Student: What surface does the binder cover on this target, a GST N-terminal domain-containing protein? Here are the sequences.

Target: MTTSQGKLKLWTAKNTFVNPSRLRLMMLEKGILDQYEEVYIDMIEKGDQKSWRHTKRNPWGETPSLELPDGSILSETTAIARYMDSMHEGRKFMGESVLEQALDQQWDQRIWHQALGPELELTYNPRWGEHCRKEALATAAMLDRHLSDGRKWVLDGEEPTFCDTTLCVAIYLGKFGPMHTDLALRFEYLDKYWQRWQGRDSFKRNYADGGELEELAYLKNVQ

Starting nanobody: QVQLVESGGGLVQAGGSLRLSCGASGTTVSKLIMGWYRQASGKQRELVASILLDGDTLYADSVKGRFTISRDNAKNTVYLQMNSLKPEDTAVYYCKAWLVFGLGFLFYWGQGTQVTVSS

A model of the two together, with the target as the first chain:
Amino acid sequence: MTTSQGKLKLWTAKNTFVNPSRLRLMMLEKGILDQYEEVYIDMIEKGDQKSWRHTKRNPWGETPSLELPDGSILSETTAIARYMDSMHEGRKFMGESVLEQALDQQWDQRIWHQALGPELELTYNPRWGEHCRKEALATAAMLDRHLSDGRKWVLDGEEPTFCDTTLCVAIYLGKFGPMHTDLALRFEYLDKYWQRWQGRDSFKRNYADGGELEELAYLKNVQ
Amino acid sequence: QVQLVESGGGLVQAGGSLRLSCGASGTTVSKLIMGWYRQASGKQRELVASILLDGDTLYADSVKGRFTISRDNAKNTVYLQMNSLKPEDTAVYYCKAWLVFGLGFLFYWGQGTQVTVSS
């Protein structure tokens, strides 16, 4: 006897939102995107976040969020990523060994707090902007040096890991977000890293919506 | 849905001035970070100027001192005042807006307006 269940629902938002994008890049790299039902929330124009926030299922109202088989909600991007990485066979995107998993988490948290976070804070609090810009640029300089030894990805493997999705999104926000920080343009190896991301199918598919692909094609000739 | 409409482009002699306008609908410009980009024939689209939520401004080096971006909330419009125009300023000028919320943004482009500076 075989029971069939529908795909698990993943509550998400457009690719210009940082956490939906980080998770979607991982799902595309693992080839598992089609195993989930993406349900998009219009967080800005319709206020769906507030309406959804009042439900019993997601009191936090944040995206991404995964509806589990028992109807409960798993939230927090890294927690969802870890669940999905464990539930599907093949390459472990968050690291194969215990040490690789620890190093991936170290770099993910470092990039989040010291590059992506300051870029986001700069967007909302321009009066703090000089400090946030200096912090993001200092972190970009350290990442550029880290990448300067011929490695392709942060953990020096042949394939990206989860921390690389966070760095990709941090560079994206700097290039296409409103604060014009463009971390990759200022640093040689970080720029090569960004070009490496652009050659990946996951990147192209994640950023196809919303006109971003045409803008990226335009910018190819600048680099 | 946010929509942006540029106007004010045209033909002008070198050394002259133009003011471009970008009218917004679907939201208020006070909620938007706004920018002007330009694209010369056969060239890459480049940032010219932007105005942040708090009114702070950023300019490309090539236009500093000649161009001024400003916002008029009552008219729901952003302007680019272009003075001391040069033939190299010839391009299609595009308005771009960012609507920022949470840990992300949406963006919108206008359709563009042509600026031609004759020598």
């Amino acid at each position: 006897m075989t029971t069939s269940q529908g795909k698990l629902k993943l509550w998400t938002a457009k690719n210009t939102f940082v956490n939906p994008s980080r998770l979607r890049l991982m799902m595309l790299e693992k080839g598992i995107l089609d195993q989930y039902e993406e349900v998009y929330i219009d967080m800005i124009e319709k206020g769906d976040q507030k309406s959804w926030r009042h439900t019993k299922r997601n009191p936090w109202g944040e995206t991404p969020s995964l509806e589990l088989p028992d109807g409960s909600i798993l939230s927090e991007t890294t927690a969802i990523a870890r669940y999905m990485d464990s539930m599907h066979e093949g390459r472990k995107f968050m690291g194969e060994s215990v040490l690789e998993q620890a190093l991936d988490q170290q770099w993910d948290q470092r990039i989040w707090h010291q590059a992506l976070g300051p870029e986001l804070e700069l967007t909302y609090n321009p009066r703090w902007g000089e400090h946030c810009r200096k912090e993001a640029l200092a972190t970009a300089a350290m990442l550029d040096r880290h990448l300067s030894d011929g490695r392709k990805w942060v953990l020096d493997g042949e394939e990206p890991t989860f921390c690389d999705t966070t760095l990709c999104v941090a560079i994206y926000l700097g290039k296409f977000g409103p604060m014009h920080t463009d971390l990759a343009l200022r640093f040689e190896y970080l720029d090569k890293y960004w070009q490496r991301w652009q050659g990946r199918d996951s990147f192209k598919r994640n950023y196809a919506d919303g006109g971003e692909l045409e803008e990226l094609a335009y910018l190819k000739n600048v680099q | 849905q946010v929509q942006l409409v540029e106007s004010g482009g045209g033909l002008v002699q070198a050394g002259g001035s133009l003011r471009l306008s970008c009218g917004a609908s679907g939201t208020t410009v006070s909620k938007l970070i706004m920018g002007w980009y330009r694209q010369a024939s056969g060239k890459q689209r480049e940032l010219v100027a932007s105005i942040l939520l708090d009114g702070d401004t950023l300019y490309a080096d090539s236009v500093k001192g000649r161009f001024t971006i400003s916002r008029d909330n009552a008219k729901n419009t952003v302007y680019l005042q272009m003075n001391s125009l040069k033939p190299e300023d010839t391009a299609v000028y595009y308005c771009k807006a960012w609507l920022v919320f949470g840990l992300g943004f949406l963006f919108y482009w206008g359709q563009g307006t042509q600026v031609t500076v004759s020598s």

Tutor: It covers a patch of helices and loops, including the target's T16 to V18, M43, I44, L120 to Y124 and Y172 to H180, mostly through its CDR3 loop. All structures and changes in binding here are predictions, not measurements. Numbering runs sequentially along each chain, without an antibody scheme. Edited positions belong to the binder, and the residues they touch belong to the target.

Student: Take I to V at position 33, in CDR1, and L to M at position 103, in CDR3. I33 touches P178; L103 lies against V18, W112 and L120. Would this variant be a stronger or a weaker candidate?

Tutor: Stronger, the prediction suggests, so both edits carry forward. Both positions keep their contacts, including a backbone hydrogen bond from 103 to V18, and the binder's V100 reaches P178. Flexible methionine may fit that hydrophobic spot better, though neither edit is tested alone.

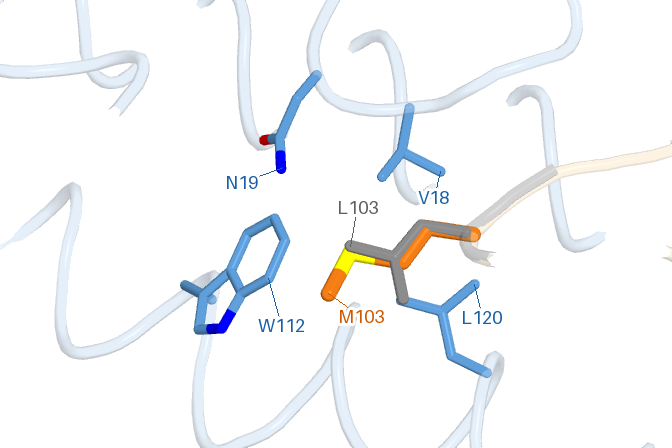
L to M at position 103 near V18, W112 and L120, with the old side chain gray, the new one orange and target residues blue. Throughout, dashed lines are the polar contacts of just the one model drawn; the description keeps to bonds found in a majority of the models.

Student: Good or bad for binding: F to V at position 105 with L to F at position 106? F105 touches T16, L173 and F176 through P178; L106 touches K14 and I44.

Tutor: Bad, as modelled. V105 gains F17 but loses F176 and G177, F106 reaches toward N15 and M43, and the binder's backbone bonds to V18 and Y124 disappear. Valine probably cannot fill the ring's space.

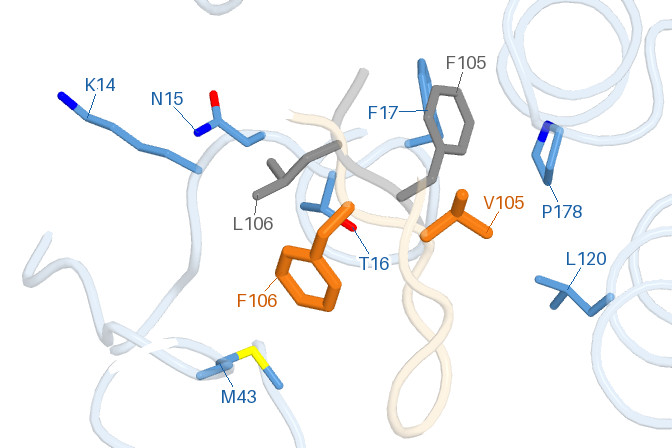
F to V at position 105 and L to F at position 106, near K14, T16, F17 and P178.

Student: Is F to L at position 101, with F to Y at position 107, expected to increase affinity? F101 touches M43 and I44 and bonds to Y124 through its backbone; F107 touches T16 and E215.

Tutor: Yes, an increase is expected, and this becomes the best design so far. L101 adds F17 but drops the Y124 bond, Y107 trades E215 for E212, and the binder's F105 gains a backbone-to-backbone bond with T16. Leucine may nestle better, or tyrosine's hydroxyl may suit the acidic surroundings.

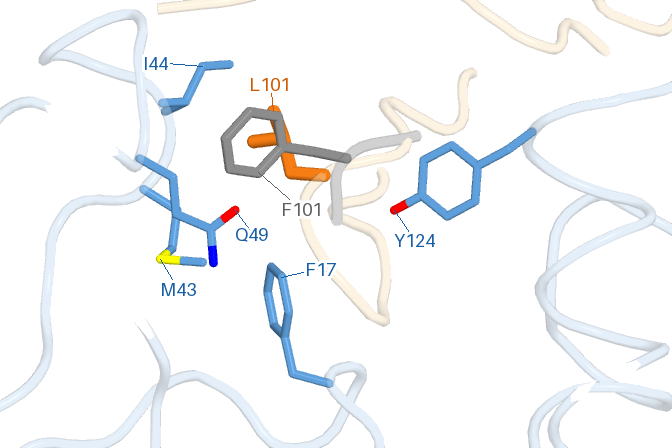
F to L at position 101, near F17, M43, I44 and Y124.

Student: Stronger or weaker with L to Q at position 53, in CDR2, and G to S at position 104? L53 grazes T123, and G104 grazes T16, F17 and Y124.

Tutor: Much weaker, the prediction says. Q53 has no lasting contact. S104 hydrogen-bonds to the backbone of T16 and F17, but the binder shifts and its F105 loses some hold on T16. The loop may need glycine's compactness.

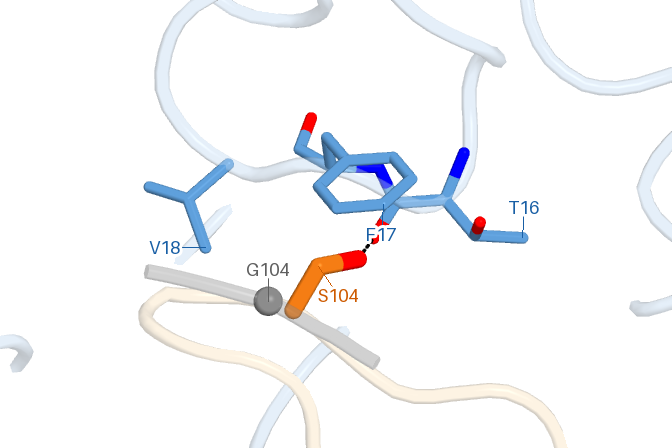
G to S at position 104, near T16, F17 and V18.

Student: Good or bad: L to K at position 52 with F to L at position 105? L52 rests against M179, and F105 spans T16 and the patch from Y172 to P178.

Tutor: Very bad, as computed. The binder moves, K52 only brushes P178, and L105 touches L120 and P178 while losing the rest of that patch. Losing the ring and putting a charge by M179 could both hurt.

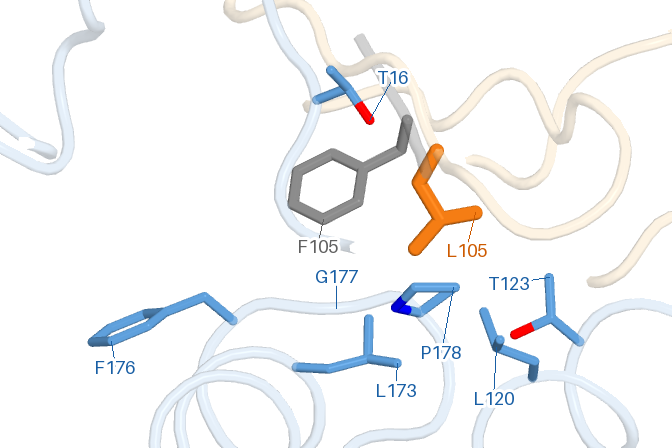
F to L at position 105, near T16, L120, F176 and P178.

Student: Should M to Y at position 103 with F to I at position 105 increase affinity? M103 touches V18, W112 and L120, while F105 covers its usual patch.

Tutor: No; a large decrease is expected. Both still make backbone bonds, but Y103 packs only with L120, and I105 only with P178. Hydrophobicity alone seems insufficient without the matching shape.

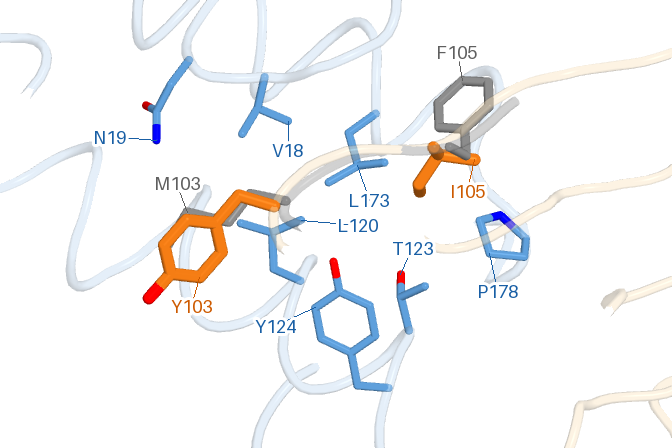
M to Y at position 103 and F to I at position 105, near V18, L120, L173 and P178.

Student: Stronger or weaker with L to Y at position 58 and Y to F at position 108? L58 touches H180, and Y108 skims I44.

Tutor: Neither; it is predicted to be about equivalent, so the best design so far stands. The binder shifts, and neither new residue holds a contact. Both positions are probably peripheral.

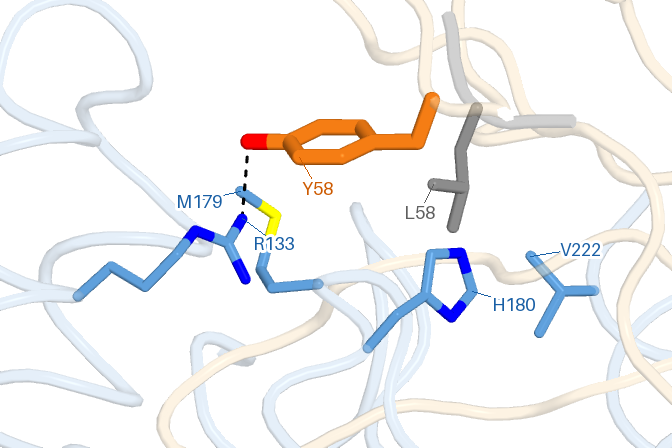
L to Y at position 58, near M179, H180 and V222.

Student: Good or bad: Y to R at position 59 with G to N at position 104? Y59 just reaches V222, and G104 lies lightly against T16, F17 and Y124.

Tutor: Bad, by prediction. R59 finds no stable partner. N104 touches F17 and bonds to V18's backbone, but the binder shifts, and its M103 and F105 lose their backbone-to-backbone bonds. A side chain at 104 may disturb its neighbours.

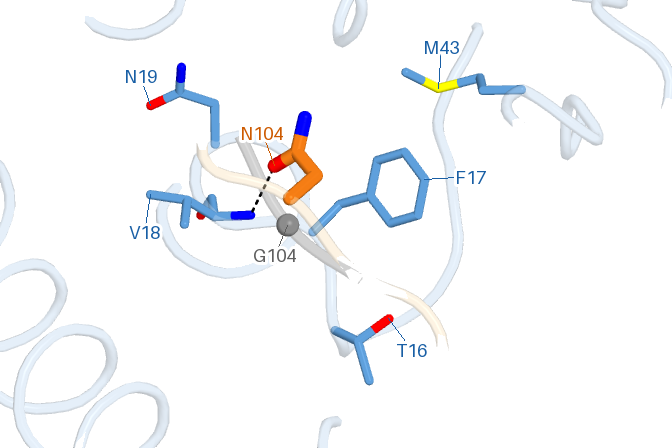
G to N at position 104, near T16, F17 and V18.

Student: Is higher affinity expected from W to H at position 98 with Y to R at position 107? W98 bonds to F176's backbone and touches G177, P178 and H180; Y107 touches T16 and E212.

Tutor: No; a decrease is expected. H98 keeps the bond but loses H180, while R107 forms a salt bridge with E212 and leaves T16. The charge pair apparently does not repay the lost packing.

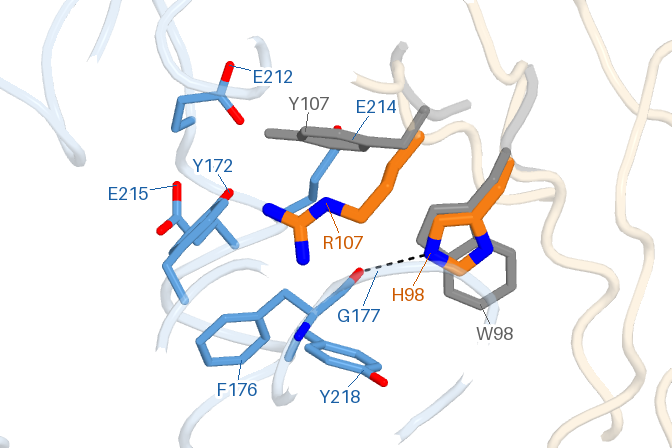
W to H at position 98 and Y to R at position 107, near F176, G177 and E212.

Student: Stronger or weaker with K to S at position 96 and F to Y at position 105? K96 brushes F176, which F105 also contacts, along with Y172 and L173.

Tutor: Far weaker, it seems from the prediction. No reliable bound arrangement emerges, so contacts cannot explain it. A hydroxyl might be unwelcome in that patch, but losing the lysine could also matter.

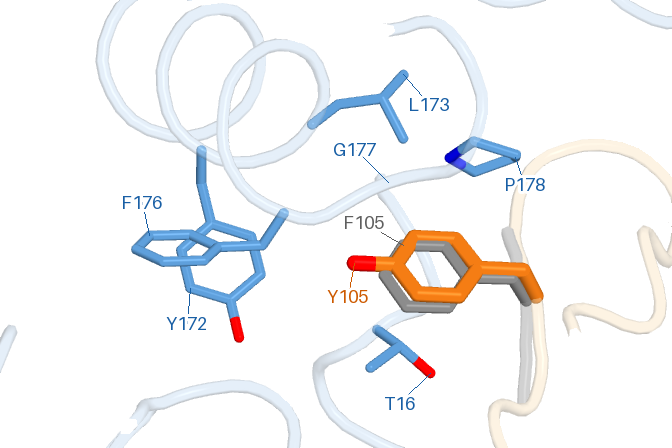
F to Y at position 105, near T16, Y172, L173 and F176.

Student: Good or bad: Y to F at position 59 with F to L at position 105? Y59 grazes V222, and F105 sits between T16 and the Y172 to P178 patch.

Tutor: Very bad, as modelled, and the binder's placement is too uncertain to read. Leucine at 105 fared poorly with a different partner edit, making it the likelier cause.

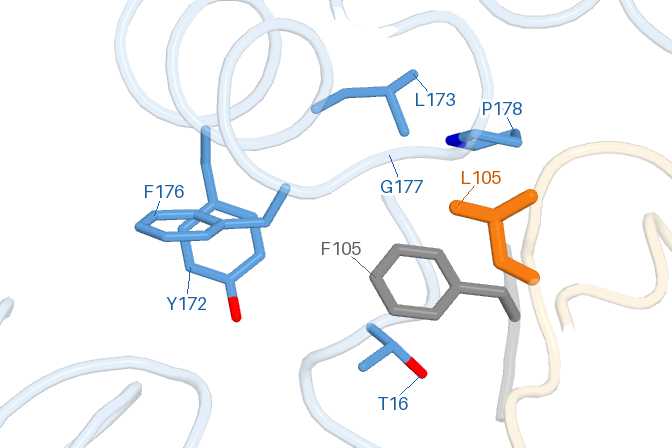
F to L at position 105, near T16, Y172, F176 and P178.

Student: Would W to D at position 98 with M to L at position 103 raise affinity? W98 contacts F176 through P178 and H180; M103 contacts V18, W112 and L120.

Tutor: No; a large drop is expected. The binder shifts, and D98 retains only P178. L103 keeps methionine's contacts, so suspicion falls on replacing a broad ring with a small acid.

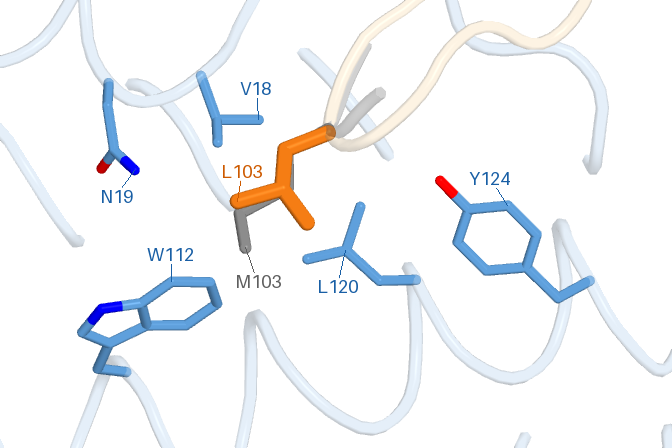
M to L at position 103, near V18, W112 and L120.

Student: Stronger or weaker with L to Y at position 101 and G to A at position 104? L101 touches F17, M43 and I44; G104 skims T16, F17 and Y124.

Tutor: Much weaker, by prediction. Y101 keeps only I44, A104 presses against F17, and the shifted binder loses F105's backbone-to-backbone bond with T16. That bond goes with every replacement of G104, suggesting crowding, though tyrosine may contribute.

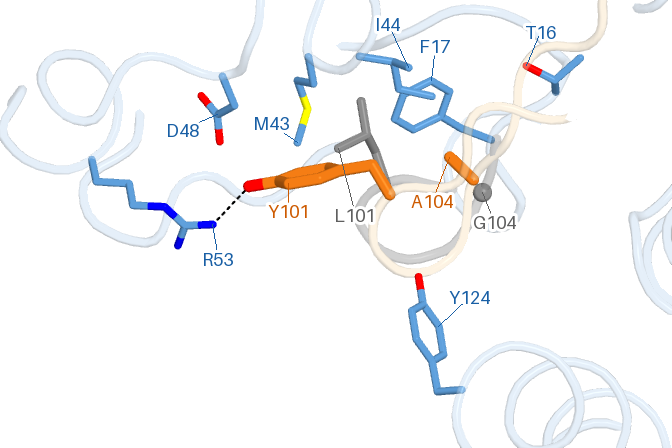
L to Y at position 101 and G to A at position 104, near T16, F17, M43 and I44.

Student: Good or bad: W to Y at position 98 with F to V at position 105? Both existing rings contact F176, G177 and P178.

Tutor: Very bad, as computed, with no trustworthy placement to inspect. Shrinking both side chains plausibly removes too much support from one stretch of the target.

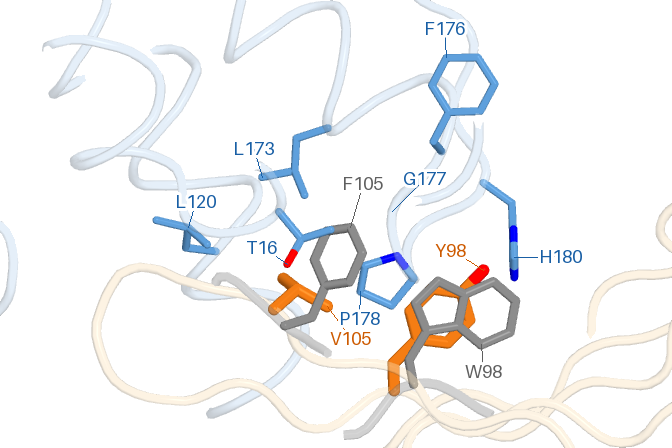
W to Y at position 98 and F to V at position 105, near F176, G177, P178 and H180.

Student: Is an increase expected from M to V at position 34 with V to P at position 100? M34 has no persistent contact; V100 touches T123, Y124 and P178.

Tutor: Yes, an increase is expected, and both edits are kept. V34 stays off the target, P100 keeps T123 and Y124 without P178, and the binder's framework residues Q44 and R45 gain backbone bonds to the target's Y218. Proline may stiffen the loop usefully, or V34 may act indirectly.

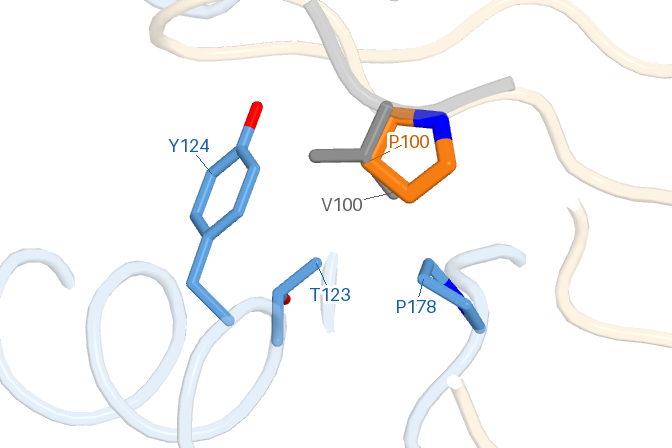
V to P at position 100, near T123, Y124 and P178.

Student: Which design is best overall?

Tutor: That one, with V33, V34, P100, L101, M103 and Y107. It is predicted to bind far better than the start, with a confidently modelled interface.

Final nanobody: QVQLVESGGGLVQAGGSLRLSCGASGTTVSKLVVGWYRQASGKQRELVASILLDGDTLYADSVKGRFTISRDNAKNTVYLQMNSLKPEDTAVYYCKAWLPLGMGFLYYWGQGTQVTVSS

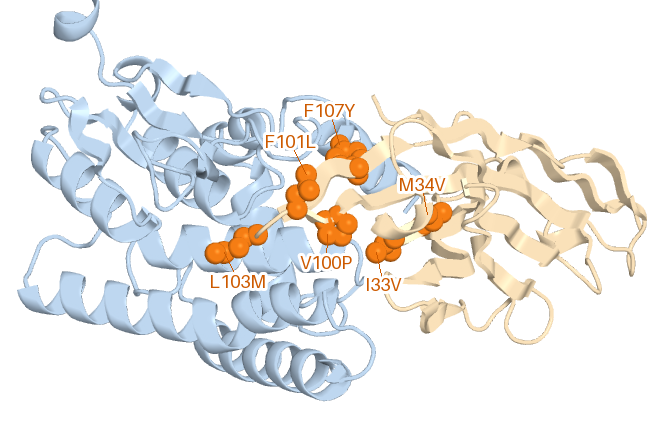
The final complex, with the target pale blue, the binder pale orange and side chains that differ from the start as orange spheres.

Student: So what does this target want from a binder?

Tutor: The predictions favor a CDR3 that combines close hydrophobic fit with backbone hydrogen bonds to the target's T16, V18 and Y124. At its centre are phenylalanine at 105 and tryptophan at 98, covering the target's F176 to P178, with glycine at 104. Around them, the favored set is methionine at 103 against V18, W112 and L120, leucine at 101 by F17 and M43, proline at 100 against T123 and Y124, and tyrosine at 107 bonding to E212. Since edits came in pairs, individual credit remains uncertain.

The predictions argue against smaller residues at 98, aliphatic residues or tyrosine at 105, any side chain at 104, and perhaps tyrosine at 101 or 103. Above all, they discourage gaining a hydrogen bond or salt bridge at the cost of the loop's existing fit.